Client: The target is an OmpA-like domain-containing protein from Alphaproteobacteria: MGRHAWPIIIAMCVALAACLDNQQALQSSDPIYTMVFFATDSVTLNKRAQDQLTNTVKEPTPPIRAALQPNSKAKICVTGHTDKVGPETINKEVAQRRADAVAKYLVGLGVPEQRIVTASLGSSKPLVVTGPGVPEISNRRVEVVFGC

The starting design is a 93-residue minibinder: EEEEEEEEEEALKLLEEAIEEAEKIGDTNGVEVLKAMKKNRDDSDKLREILNEKNKKDPSSFAKETLAKIIKLILILDGDEGAITVRLPRDAQ

Predicted complex (target, then binder):
């Protein structure tokens, strides 16, 4: 068990693409998230979300470009989330529908369906921790990981 | 103490909290970006532009808590009817 992550921290010192950012002496091993947020009860991607997803796929950064190569075996994990309002069974369903909507959009951009894995975590993994029944915009989201 | 309780002041308070948290954890790049966002705090399109530019240069630019505050600010400005595409490395499962 590697309980010392100190070496990763020291990589923050270099301005070069590999290095400043390089905390990233481990860049190729770090997943990249794209987060898509939703209004209450919505499973629809608005125009802004669509444009930003399109840019991510059509003008990818090097790690995402690598994950999207035609001969790559990398998966794209699309995980849906909700806030803590309402029954968890409904939250699991809403989260799955959100993930499906994002996955469908990615397929429309040319991402092979067989590389996309959807999942639903309902309200169990919030971005912002809240109490039960508390609406929270930042938790109504889909996380997309290119290379999971 | 002046109590002109406007939603705009709440958004500014959220940014100030995010800056303090980023400084506390030594996220110097995050502090610079948050200060630029503070300057543009009433323009959600500009905030998205700043966030996207930072993520292009430095995908690990924000701690999770700082990112959540930025996202919440943008969504408040958009009236909760938006989606935001952001990028960052995931450190934890």

What is the site like?

Consultant: It centres on a target strand, I32 to F37, flanked by a helix carrying R48, A49, Q52 and L53 and by a patch of L127, V128 and E136 to S138. The binder lays its own strand along the target's and rests its fourth helix against F37 and that patch. Every structure and outcome here is a prediction, with no binding measurements behind it.

Client: What does A83T+A92L do to the starting parent?

Consultant: The candidate ranks about the same, so the parent stays. On the binder's strand, A83 touches target V36. Threonine also reaches A49 and hydrogen-bonds to Q52, with no net benefit for the pair. Binder position 92 makes no lasting contact either way.

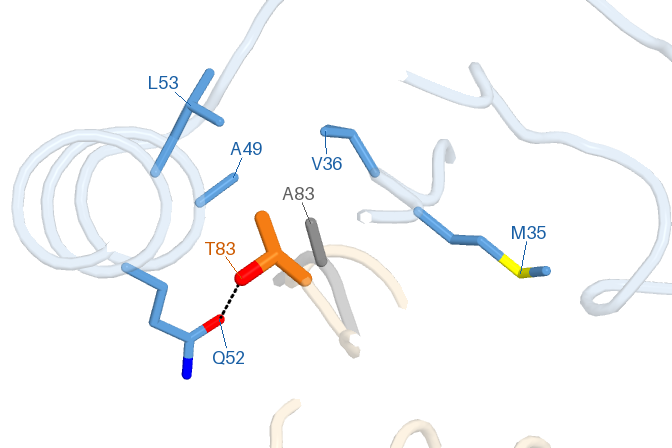
A83T near target V36, A49 and Q52, with the old binder overlaid on the new pose, the old side chain gray, the new one orange and target residues blue. These views use one predicted model apiece and draw its polar contacts as dashes; the text follows the consensus of the predictions, so the two can differ.

Client: And I84F, next along the strand?

Consultant: Predicted affinity holds level. Both side chains lie against target F37, and F84 adds a backbone hydrogen bond with M35. Either hydrophobic residue seems adequate, and the parent keeps isoleucine.

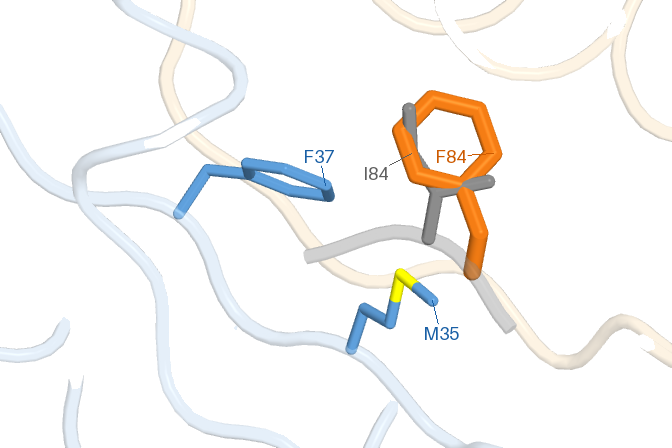
I84F beside target M35 and F37, with the old binder overlaid on the new pose.

Client: What about reversing a loop charge with D42K?

Consultant: It ranks better and becomes the parent. Neither residue steadily touches the target, so direct contacts don't explain the gain. Elsewhere, binder K72 meets target V128, binder D80 meets target R48, and binder R87 hydrogen-bonds to the target's D30 backbone.

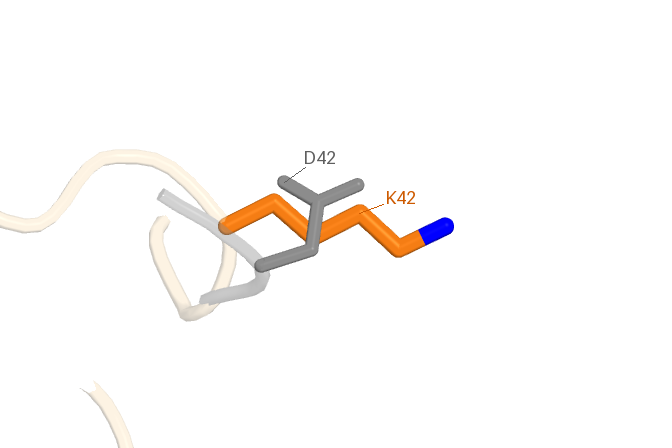
D42K, with no target residue close enough to show.

Client: How does S60K fare, in another loop?

Consultant: The ranking hardly moves, and the substitution is dropped. S60 only grazes target D30, and lysine finds no steady partner. An acidic neighbour doesn't guarantee a salt bridge.

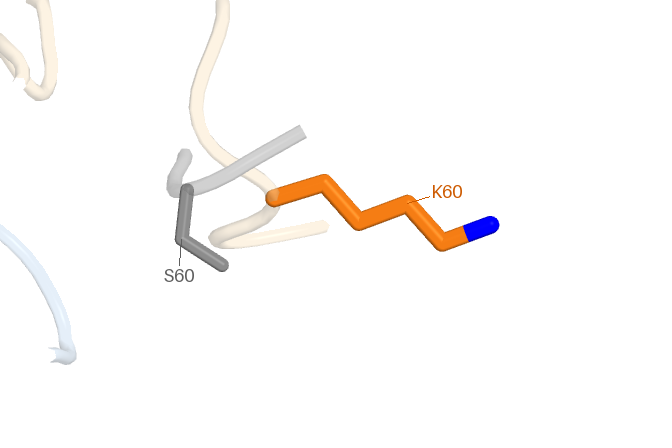
S60K, with the old binder overlaid on the new pose and no target residue near enough to show.

Client: And R87H, on the strand?

Consultant: Predicted affinity falls, so arginine stays. R87 lies against target D30 and I32 and hydrogen-bonds to the D30 backbone. Histidine keeps only the I32 contact, probably because it lacks arginine's reach.

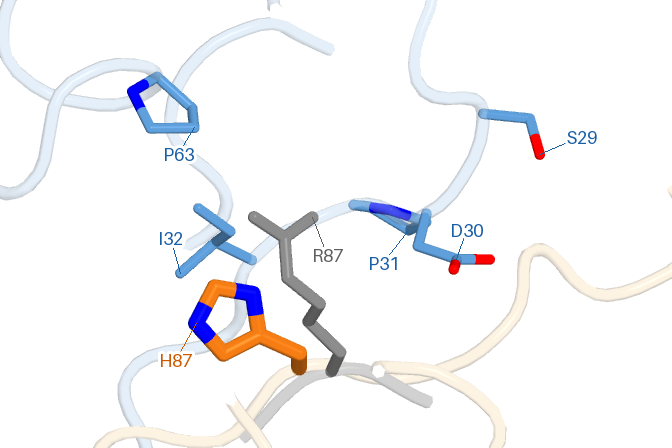
R87H among target S29, D30, P31, I32 and P63.

Client: What happens with S44D, in the third helix?

Consultant: This candidate ranks worse and is set aside. Serine brushes target R48, whereas aspartate makes no steady contact despite its complementary charge. Binder D80 loses its hydrogen bond to target N46, so the cost may be indirect.

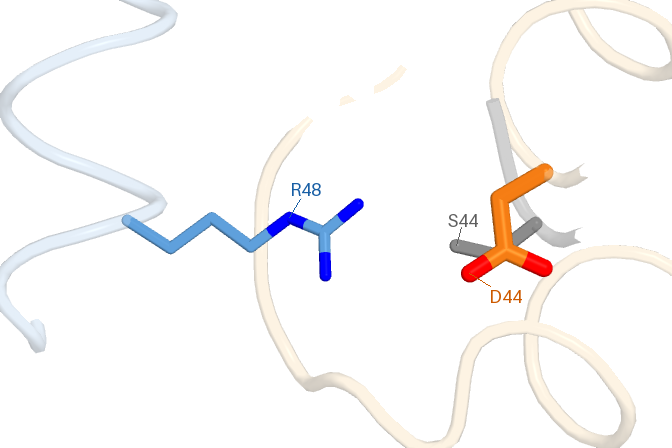
S44D near target R48.

Client: What about V86E?

Consultant: It ranks far worse, and valine stays. V86 pairs backbone to backbone with target Y33. With glutamate that bond disappears, the pose shifts, and the residue merely skims target T40. Valine favors strand geometry, so a charged residue less suited to it plausibly disrupts the pairing.

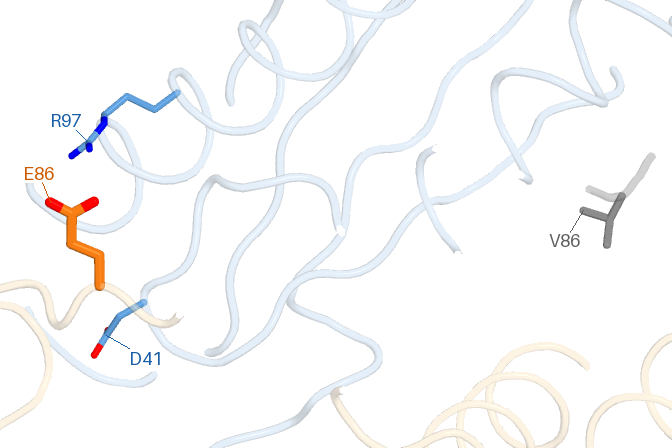
V86E with target D41 and R97, the old binder overlaid on the new pose.

Client: And I71L, in the fourth helix?

Consultant: Predicted affinity falls, leaving the parent unchanged. I71 nestles against target M35, F37 and L127, while leucine scarcely reaches them. The two are equal in size, which suggests that this hydrophobic surface is sensitive to where the side chain branches.

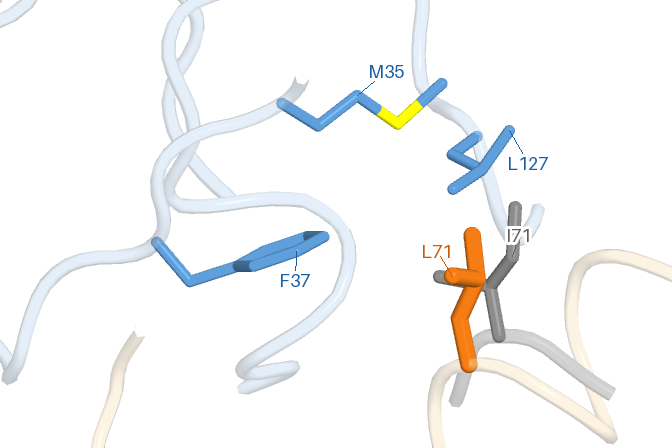
I71L facing target M35, F37 and L127.

Client: How does L75F+A83T compare?

Consultant: It comes out about even and isn't kept. In the fourth helix, L75 contacts target F37, I137 and S138, but phenylalanine retains only I137. T83 adds contact with target L53 and a hydrogen bond to the A49 backbone. The pose shifts, and binder A68 and I71 leave target L127. Gains and losses may cancel.

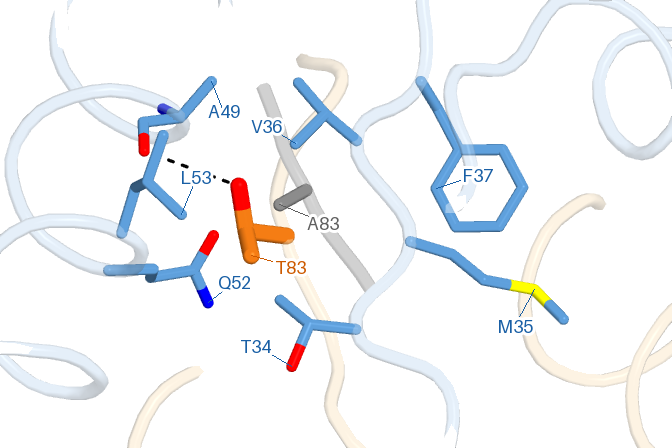
A83T with target residues including V36, A49, Q52 and L53.

Client: What does A68M do on that helix?

Consultant: The design ranks worse, so alanine remains. Both residues touch target L127, but with methionine, binder I71 loses L127 and binder K72 loses V128. The longer side chain may hold its neighbours off the target.

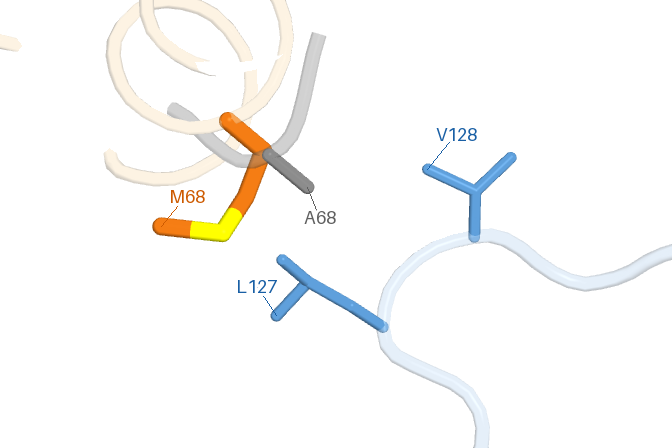
A68M beside target L127 and V128.

Client: And G82A, just before the strand?

Consultant: Predicted affinity falls, and glycine is retained. The backbone hydrogen bond with target F37 survives, but the fourth helix loses contacts with target L127 and V128. Glycine may permit a loop shape that seats strand and helix together.

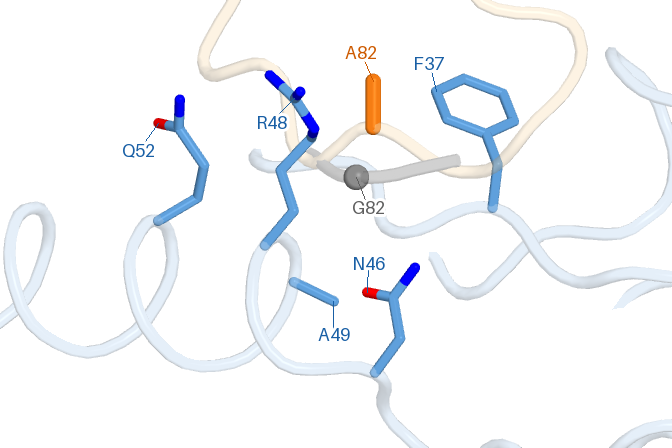
G82A near target F37, N46, R48, A49 and Q52.

Client: What about its neighbour, E81M?

Consultant: Predicted affinity rises, and the parent now carries D42K+E81M. Glutamate touches target F37, F38, A39 and I137, while methionine touches only F37. Removing a charge from these hydrophobic surroundings may matter more than the lost contacts. Binder P59 also gains target I32 and T61. Binder K72 loses V128 here too, so that loss alone is a poor explanation for the earlier declines.

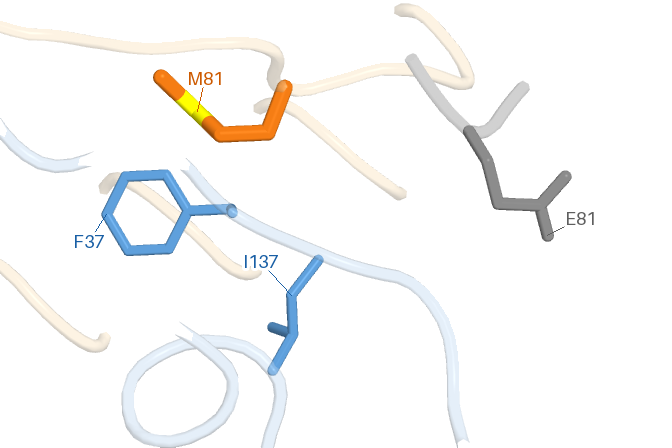
E81M by target F37 and I137, with the old binder overlaid on the new pose.

Client: How does S61Q+K64Q do?

Consultant: It ranks worse, and neither substitution is kept. Loop residue S61 touches target L26 and hydrogen-bonds to D30, whereas glutamine only brushes S28 and D30. In the fourth helix, K64 rests on target L127, which Q64 hardly reaches. Either change could be responsible.

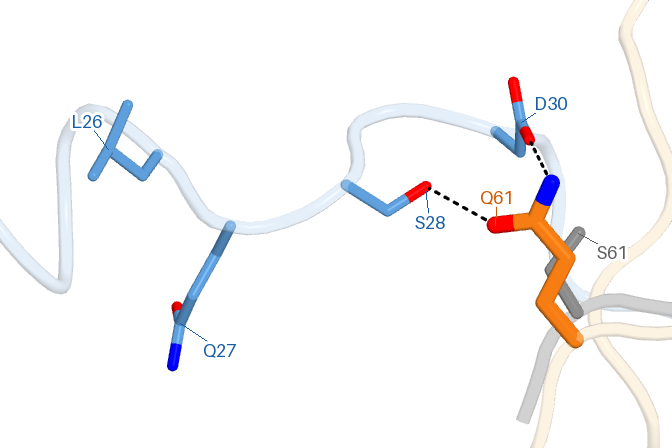
S61Q near target L26, Q27, S28 and D30.

Client: And S60K+S61G?

Consultant: Predicted affinity is essentially unchanged, so the parent stands. Unlike S60, K60 touches target S28 and hydrogen-bonds to its backbone. G61 gives up target L26 but bonds to D30 through its own backbone. The loop appears to have more than one workable arrangement.

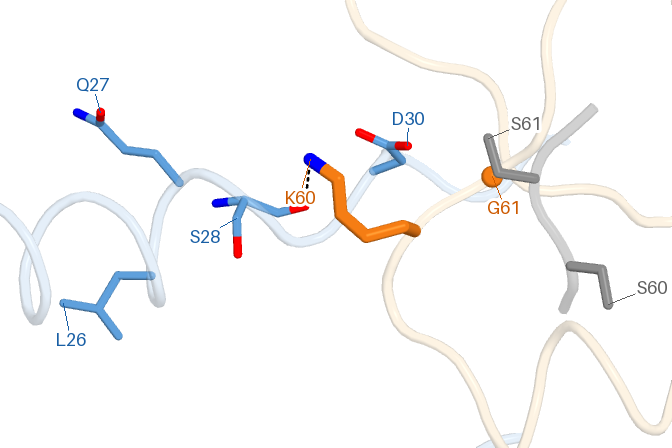
S60K+S61G alongside target L26, Q27, S28 and D30.

Client: What about L75N+A83V?

Consultant: This candidate ranks better and becomes the parent. L75 touches only target I137 by this point, and asparagine does the same. V83 keeps alanine's contacts with target V36 and Q52, including the hydrogen bond, and adds A49 and L53. Valine plausibly fills that largely nonpolar space better, but neither substitution appears alone, so the credit belongs to the pair.

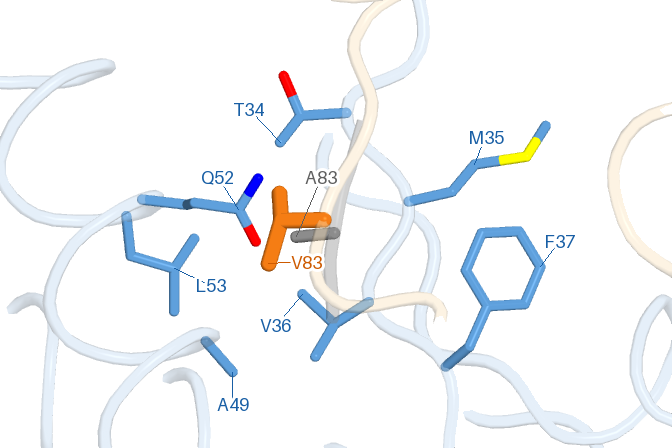
A83V with target residues including V36, A49, Q52 and L53.

Client: Which design is best overall?

Consultant: The one with D42K+L75N+E81M+A83V. It ranks far better than the start, and its interface is predicted with confidence: EEEEEEEEEEALKLLEEAIEEAEKIGDTNGVEVLKAMKKNRKDSDKLREILNEKNKKDPSSFAKETLAKIIKLINILDGDMGVITVRLPRDAQ

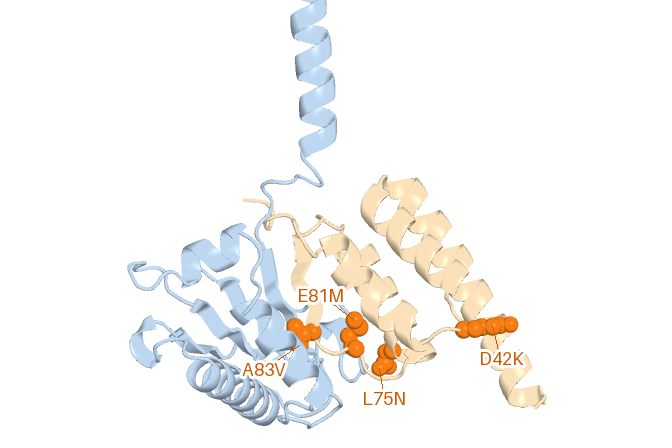
The final complex, with the target pale blue, the binder pale orange and side chains that differ from the start as orange spheres.

Client: So what does this target want from a binder?

Consultant: The predictions favor backbone pairing, with binder G82, I84, V86 and L88 bonded to target F37, M35, Y33 and P31 respectively. Along that stretch of the binder, they prefer methionine to glutamate at 81, glycine at 82, isoleucine or phenylalanine at 84, valine at 86 and arginine at 87. Valine at 83 is favored together with asparagine at 75.

On the fourth helix, they favor a small residue at 68 and isoleucine at 71 against target F37. Binder K72 and D78 form salt bridges with target E136 and R48, though no candidate tests them. In the binder's loops, serine or glycine at 61 can bond to target D30, and lysine is preferred at 42 without any steady contact.

They disfavor aspartate at 44, paired glutamines at 61 and 64, methionine at 68, leucine at 71, alanine at 82, histidine at 87 and, above all, glutamate at 86 in the middle of the paired strand.